Side-chain swaps in a minibinder against a flavin reductase-like protein

The surface covered by this binder, on a bacterial protein with a flavin reductase-like domain, combines strands, short helical stretches and loops, with several arginines among its hydrophobic residues. All structures and binding effects here were computed, not measured, and may be mistaken.

Target: MEDLREVMRHWVTGVSVVTAELEGRIHGMTVGSFVSISIDPPRIIVTLGNQTRTHKMVTQSGLFGVTFLTAEQQSVADRFAGVIPDEGDRMDGIEILRLAQNIPVIADGLGEMACRVIHQYNMPNSTLFVGEVLEARKEDKSTALIYGNRNYHPLEL

Starting binder, 86 residues: GVENMDLDELKERVEELEEEAEDITEETVEEVADVAQDLLEYLYANYGDGFLIDFLEVEDDDDVDEAKDKARRITNSIYNQYDVDR

The two are predicted to dock like this:
């Protein structure tokens, strides 16, 4: 398994935050696992660890948001990777937009999507969620946040 | 192995790291790094996209301050992402 980790250090991804809401609480998790399946029908994939709060919330609500982060949002990526001390509301200082079905997404990304879960595939420690995209929103931003080789990188689009 | 811990076991191990890292010294840094690596193995297996969390790995040339910072960031990630209350 060490060889797999070394190879995966060369895997380059965009950085996204998956958001969910349950009983008035919003939570989110930074992921590199976003995959576009198709535009018509509009389908995407994310993966979440089975024991995480975000997994519980997505499973119970059946809904989630996705925000593609900009290079200026590295602090947002760190917060939703959970590495910053939680001194209260994790959403403090984070602007939220509401899209279709009142689904929360983090504002000011490259773009945002509101999704409904249509399938989930359980694996030993994680779940693959297939989402139907209910609404997608493009922002006027041009520099993506990229993750690779243990670091964040900007990519001018 | 630690990658298969339930949440009660995870809570015990994260509290252990938090306590050991608080009083870290040059004499204890290796012991703290061992507990931190165990919890990082949990994260690799249980985050979902565990390769995203790889930046938390303690490196061979980390000093006491760097090791303490990484230990703190690992404990934060566990408390923030998993249902284990402080």
């Amino acid at each position: 398994m060490e060889d797999l980790r070394e190879v995966m250090r060369h895997w380059v991804t965009g950085v996204s935050v998956v958001t969910a809401e349950l009983e008035g609480r919003i939570h989110g998790m930074t992921v590199g696992s976003f995959v576009s399946i198709s535009i018509d029908p509009p389908r995407i994939i994310v993966t979440l660890g089975n024991q995480t709060r975000t997994h519980k919330m997505v499973t119970q609500s059946g809904l989630f948001g996705v925000t593609f982060l900009t290079a200026e949002q590295q602090s947002v990526a760190d917060r939703f990777a959970g590495v910053i001390p939680d001194e209260g509301d994790r959403m403090d200082g984070i602007e939220i937009l509401r899209l279709a079905q009142n689904i929360p997404v983090i504002a000011d990304g490259l773009g945002e999507m509101a999704c409904r879960v249509i399938h989930q595939y359980n694996m030993p420690n994680s779940t693959l969620f297939v989402g139907e995209v209910l609404e997608a929103r493009k922002e006027d931003k041009s520099t993506a946040l990229i993750y690779g080789n243990r670091n964040y990188h900007p990519l001018e689009l | 192995g630690v990658e298969n811990m339930d949440l009660d076991e995870l809570k015990e191990r994260v509290e252990e790291l938090e306590e050991e890292a608080e009083d870290i010294t040059e004499e204890t840094v290796e012991e703290v790094a061992d507990v931190a690596q165990d919890l990082l193995e949990y994260l690799y297996a249980n985050y979902g996209d565990g390769f995203l969390i790889d930046f938390l790995e303690v490196e061979d040339d980390d000093d006491v301050d760097e090791a303490k910072d990484k230990a703190r960031r690992i404990t934060n990630s566990i408390y923030n992402q998993y249902d284990v209350d402080r």

Every swap was made in the binder, and each mutant was compared with the baseline, the best design up to that point.

1. D54E lowered predicted affinity. Asp54, in the binder's third helix, had formed salt bridges with the target's Arg9 and Arg150, whereas glutamate reached only Arg9. The charge was unchanged, so the lost Arg150 pairing may have mattered in this setting.

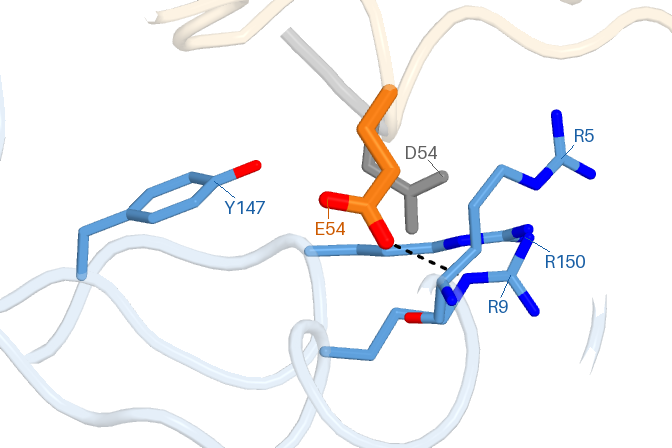
D54E near target Arg9 and Arg150, with the old side chain gray, the new one orange and target residues blue. The close-ups each come from a single predicted structure, whose polar contacts are dashed; some don't hold up in repeat predictions, and the text doesn't count them.

2. N46Y+L52I underperformed in silico. Binder position 46 stayed against the target's Asn125. In the third helix, Leu52 had nestled against target Thr30, Val31 and Tyr147, its backbone hydrogen-bonding to Tyr147, but isoleucine touched only Ala81. Branching near the backbone may have spoiled that fit, though neither swap was tested alone.

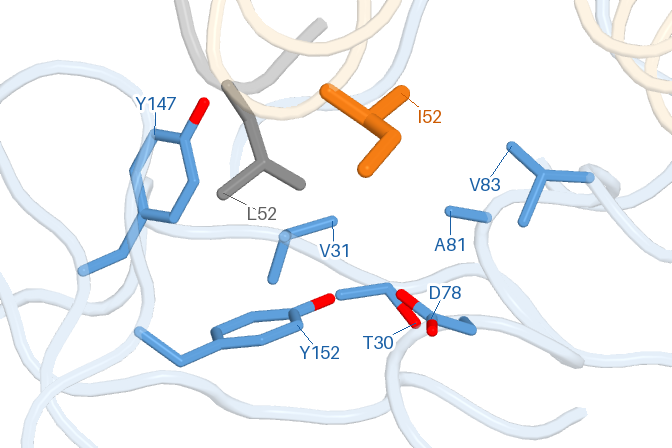
L52I with target Thr30, Val31, Ala81 and Tyr147.

3. E59L scored far below the baseline. Glu59, in a binder loop, had made a salt bridge with the target's Arg150, which leucine cannot do. The mutant could not be placed reliably on the target, so blaming the missing charge is an inference.

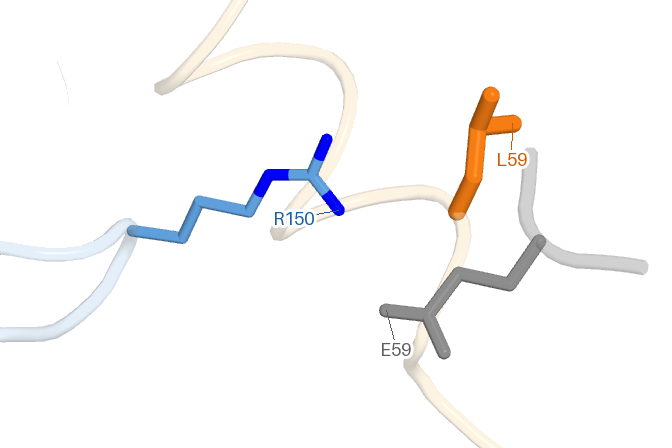
E59L overlaid on the baseline's pose, beside target Arg150.

4. N46T+E59D left predicted affinity about level, and the baseline stayed. Threonine, in the binder's second helix, still touched the target's Asn125, and aspartate kept the salt bridge to Arg150. Set beside the leucine result, this suggested that charge mattered more than length at position 59.

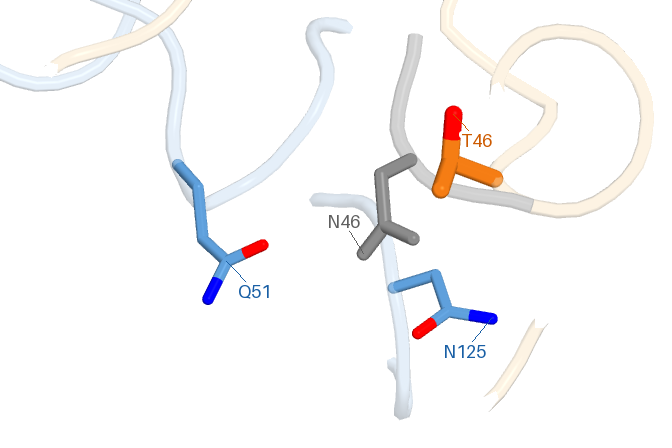
N46T near target Gln51 and Asn125.

5. Y82T was predicted to be harmful. Tyr82, just past the binder's fourth helix, had lain against the target's Gln51 and Thr52. Threonine kept the backbone hydrogen bond to Arg53 but lost those contacts, probably because it could not cover the loop as a broad ring did.

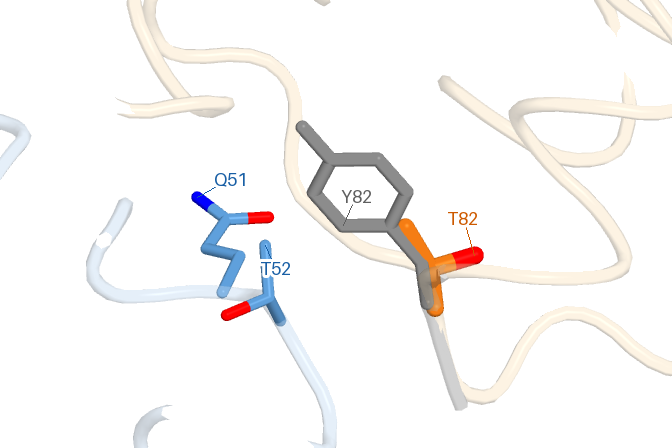
Y82T beside target Gln51 and Thr52.

6. With N76L, predicted affinity fell steeply. Asn76, in the binder's fourth helix, had rested along the target's Val83, Ile84 and Pro85 and hydrogen-bonded to the Val83 backbone. No dependable complex emerged for leucine. Despite its greasy side chains, this loop apparently needed a polar partner for its backbone.

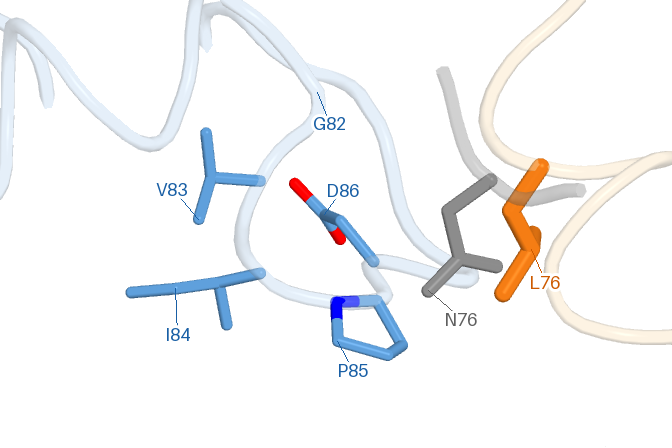
N76L beside the target loop from Gly82 to Asp86.

7. D49Q+D54F underperformed badly in silico. The binder's loop residue Asp49 had hydrogen-bonded to the target backbone at Gly32 and Ser33, while Asp54 had paired with Arg9 and Arg150. The mutant's placement was too uncertain to interpret. Removing negative charge opposite arginines was a plausible cause, but either swap could have been responsible.

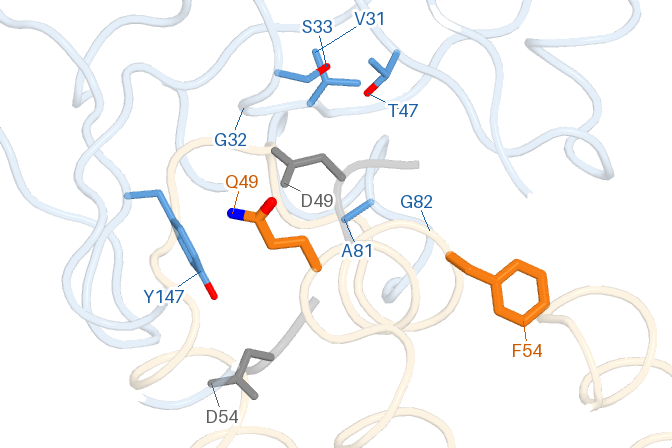
D49Q+D54F superimposed on the baseline's pose, with target Gly32, Ser33 and Tyr147.

8. A45L was predicted to be harmless, but no improvement, and was dropped. Ala45, in the binder's second helix, had only grazed the target's Asn125. Leucine made fuller contact as the binder's Asn46 lost its own, so one contact seemingly replaced another.

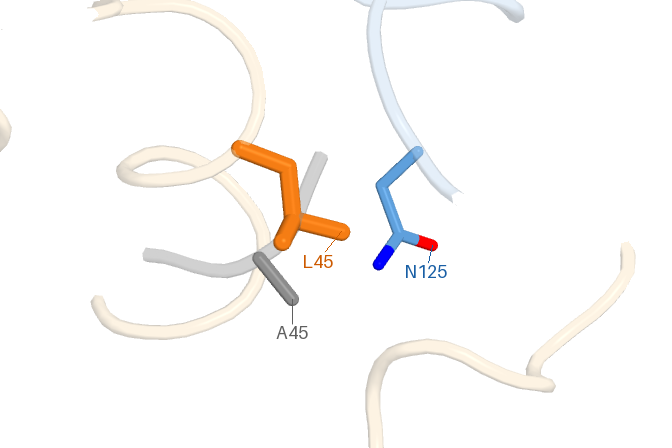
A45L next to target Asn125.

9. F51T+N80Y raised predicted affinity and became the baseline. In the third helix, threonine stayed against the target's Met8 but gave up Phe51's contact with Arg5 and backbone bond to Tyr147. In the fourth, Asn80 had hydrogen-bonded to the target backbone at Gly82 and Ile84. Tyrosine instead lay against His27, Phe80 and Gly82 and bonded to the Gly28 backbone. A ring with a polar tip plausibly suited that patch, but the gain belonged to the pair. The binder's Asp54 also lost its salt bridge to Arg9.

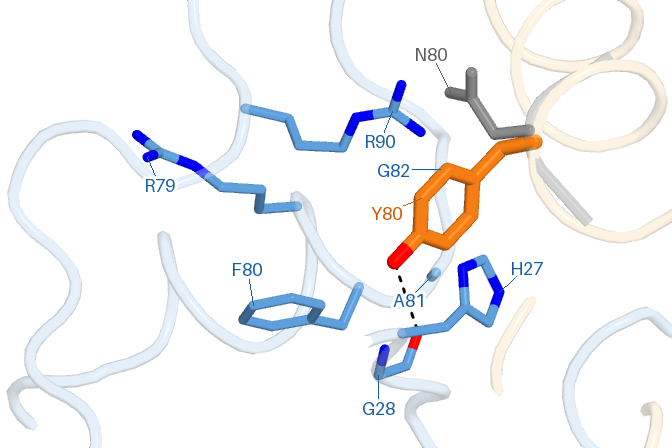
N80Y among target His27, Gly28, Phe80 and Gly82.

10. F55Q outperformed the new baseline in silico and was carried forward. Phe55, in the binder's third helix, had touched the target's Val83, Tyr147 and Arg150, and glutamine retained just the backbone hydrogen bond to Tyr147. A polar residue may have sat more comfortably beside the arginine, and the binder's Asp49 gained a backbone bond to target Thr47, but the contacts did not clearly explain the improvement.

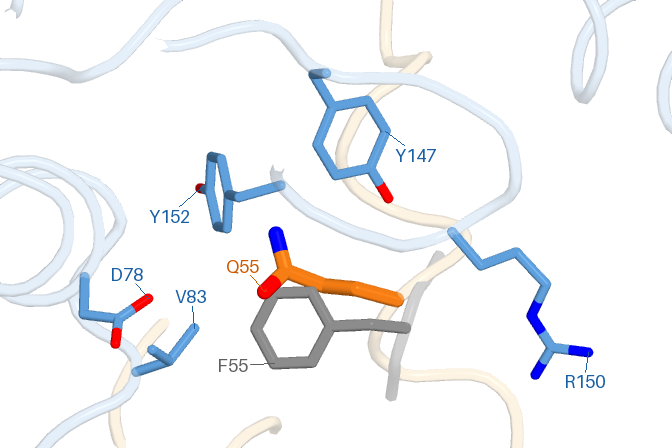
F55Q with target Val83, Tyr147 and Arg150.

11. S77M scored above the baseline and replaced it. Ser77, in the binder's fourth helix, had hydrogen-bonded to the backbone of the target's Ala81. Methionine exchanged that bond for nonpolar contact with Ala81 and kept the backbone-to-backbone bond with Gly82. The binder's Tyr80 now touched Ala81 too, and Asn76 bonded to the Val83 backbone, suggesting a snugger fit along this stretch.

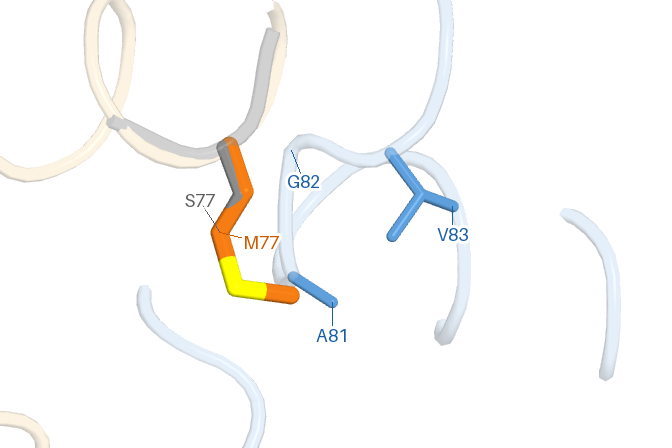
S77M beside target Ala81, Gly82 and Val83.

12. A45V made no real difference to predicted affinity and was not kept. Like leucine earlier, valine pressed closer to the target's Asn125 than alanine had, while the binder's Asn46 lost touch with it. The salt bridge from binder Asp54 to target Arg9 returned without evident benefit.

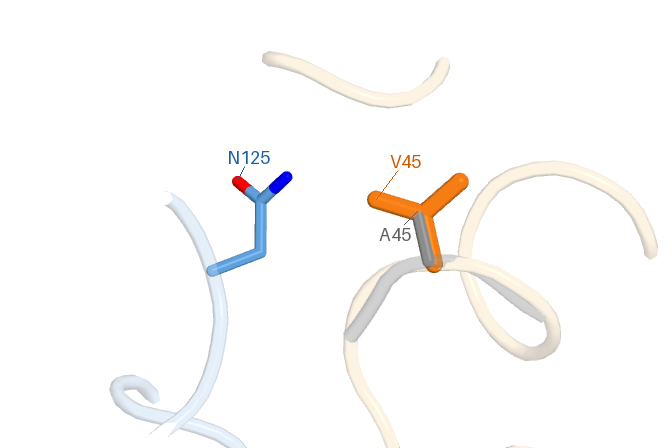
A45V next to target Asn125.

13. Y47E was predicted to be severely harmful. Tyr47, in the loop after the binder's second helix, had leaned on the target's Met29, hydrogen-bonded to the Thr30 backbone and paired backbones with Gly49. The mutant yielded no trustworthy binding geometry. Glutamate presumably replaced a well-fitted ring with a charge that was costly to bury.

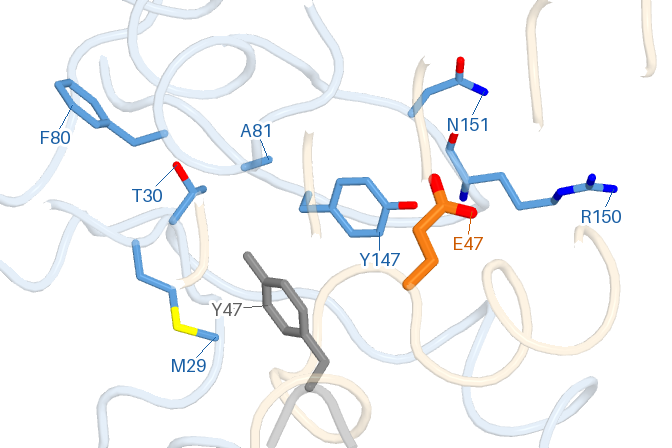
Y47E laid over the baseline's pose, near target Met29 and Thr30.

14. Predicted affinity dropped sharply with Q81Y+D85Q. Gln81, in the binder's fourth helix, had hydrogen-bonded to the target backbone at Phe80 and Ala81. Tyrosine added contact with Met29 and Phe80 but lost the Ala81 bond, and the binder's Asn76 shifted from Val83 to Gly82. Near the binder's end, Gln85 only brushed target Arg53, where Asp85 had formed a salt bridge. The bulkier ring, the missing charge or both could have been at fault.

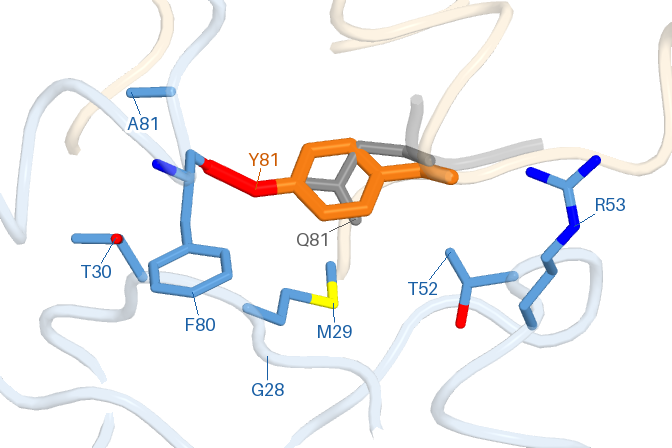
Q81Y among target Met29, Arg53, Phe80 and Ala81.

15. D54Q scored about the same as the baseline, which stood. By now the binder's Asp54 was hydrogen-bonding to the target's Tyr147 and, through its backbone, to Arg150. Glutamine turned toward Arg9 and the Arg5 backbone, while binder Gln55 picked up contact with Arg150. That may have compensated, and the charge at position 54 appeared dispensable in this baseline.

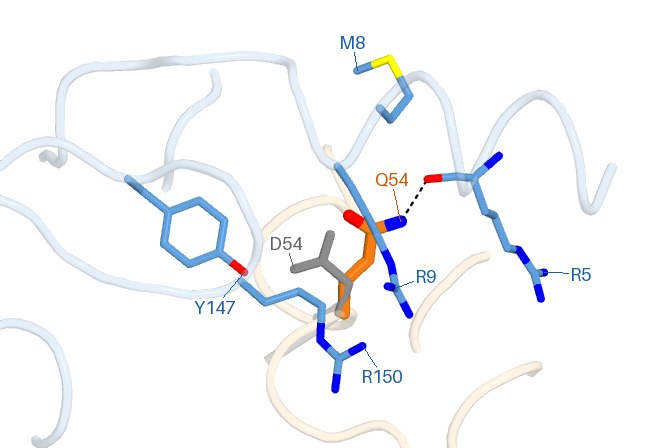
D54Q with target Arg5, Arg9, Tyr147 and Arg150.

16. Y82Q fell far short of the baseline in silico. Like threonine, glutamine preserved the backbone bond to the target's Arg53 but lost the ring's contacts with Gln51 and Thr52. Hydrogen bonds from binder Leu52, Asp54 and Asn76 also disappeared, hinting that the tyrosine helped seat the wider interface.

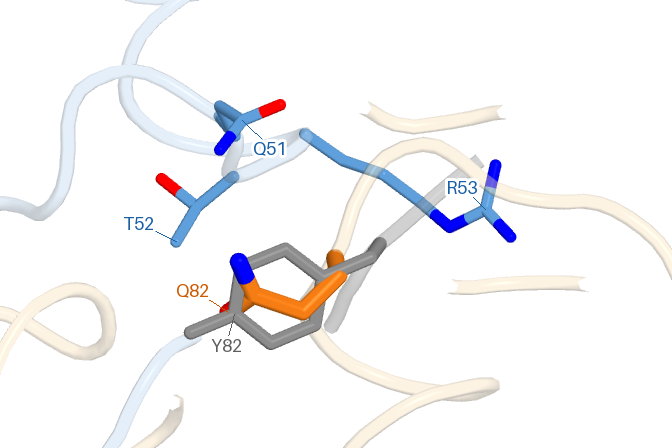
Y82Q near target Gln51, Thr52 and Arg53.

The best design was mutant 11, carrying F51T+F55Q+S77M+N80Y. It scored far above the starting binder, with a confidently predicted interface.

Final binder: GVENMDLDELKERVEELEEEAEDITEETVEEVADVAQDLLEYLYANYGDGTLIDQLEVEDDDDVDEAKDKARRITNMIYYQYDVDR

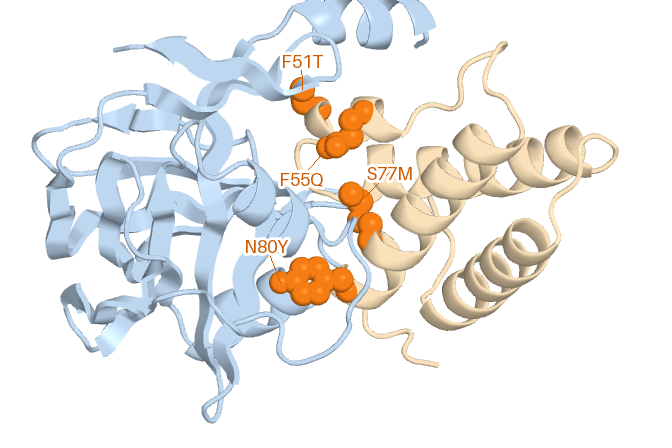
The final complex, with the target pale blue, the binder pale orange and side chains that differ from the start as orange spheres.

For this target, the predictions favored tyrosine at binder position 47 against target Met29 and Thr30, and at 82 against Gln51 and Thr52. They also favored a backbone-bonding asparagine at 76 and either acidic residue at 59, facing Arg150. Methionine suited position 77 beside Ala81, and glutamine beat phenylalanine at 55. Tyr80 with Thr51 helped as a pair.

With less certainty, since they were only changed in pairs, the models supported keeping the binder's Asp49, Leu52, Gln81 and Asp85. Extra bulk at 45 brought no predicted gain, and position 54 depended on context, with glutamate harmful early and glutamine tolerated later. The clearest things to avoid were replacing the tyrosines at 47 or 82 with smaller polar or charged residues, and putting leucine where the target offered a charge or a backbone hydrogen bond to positions 59 and 76.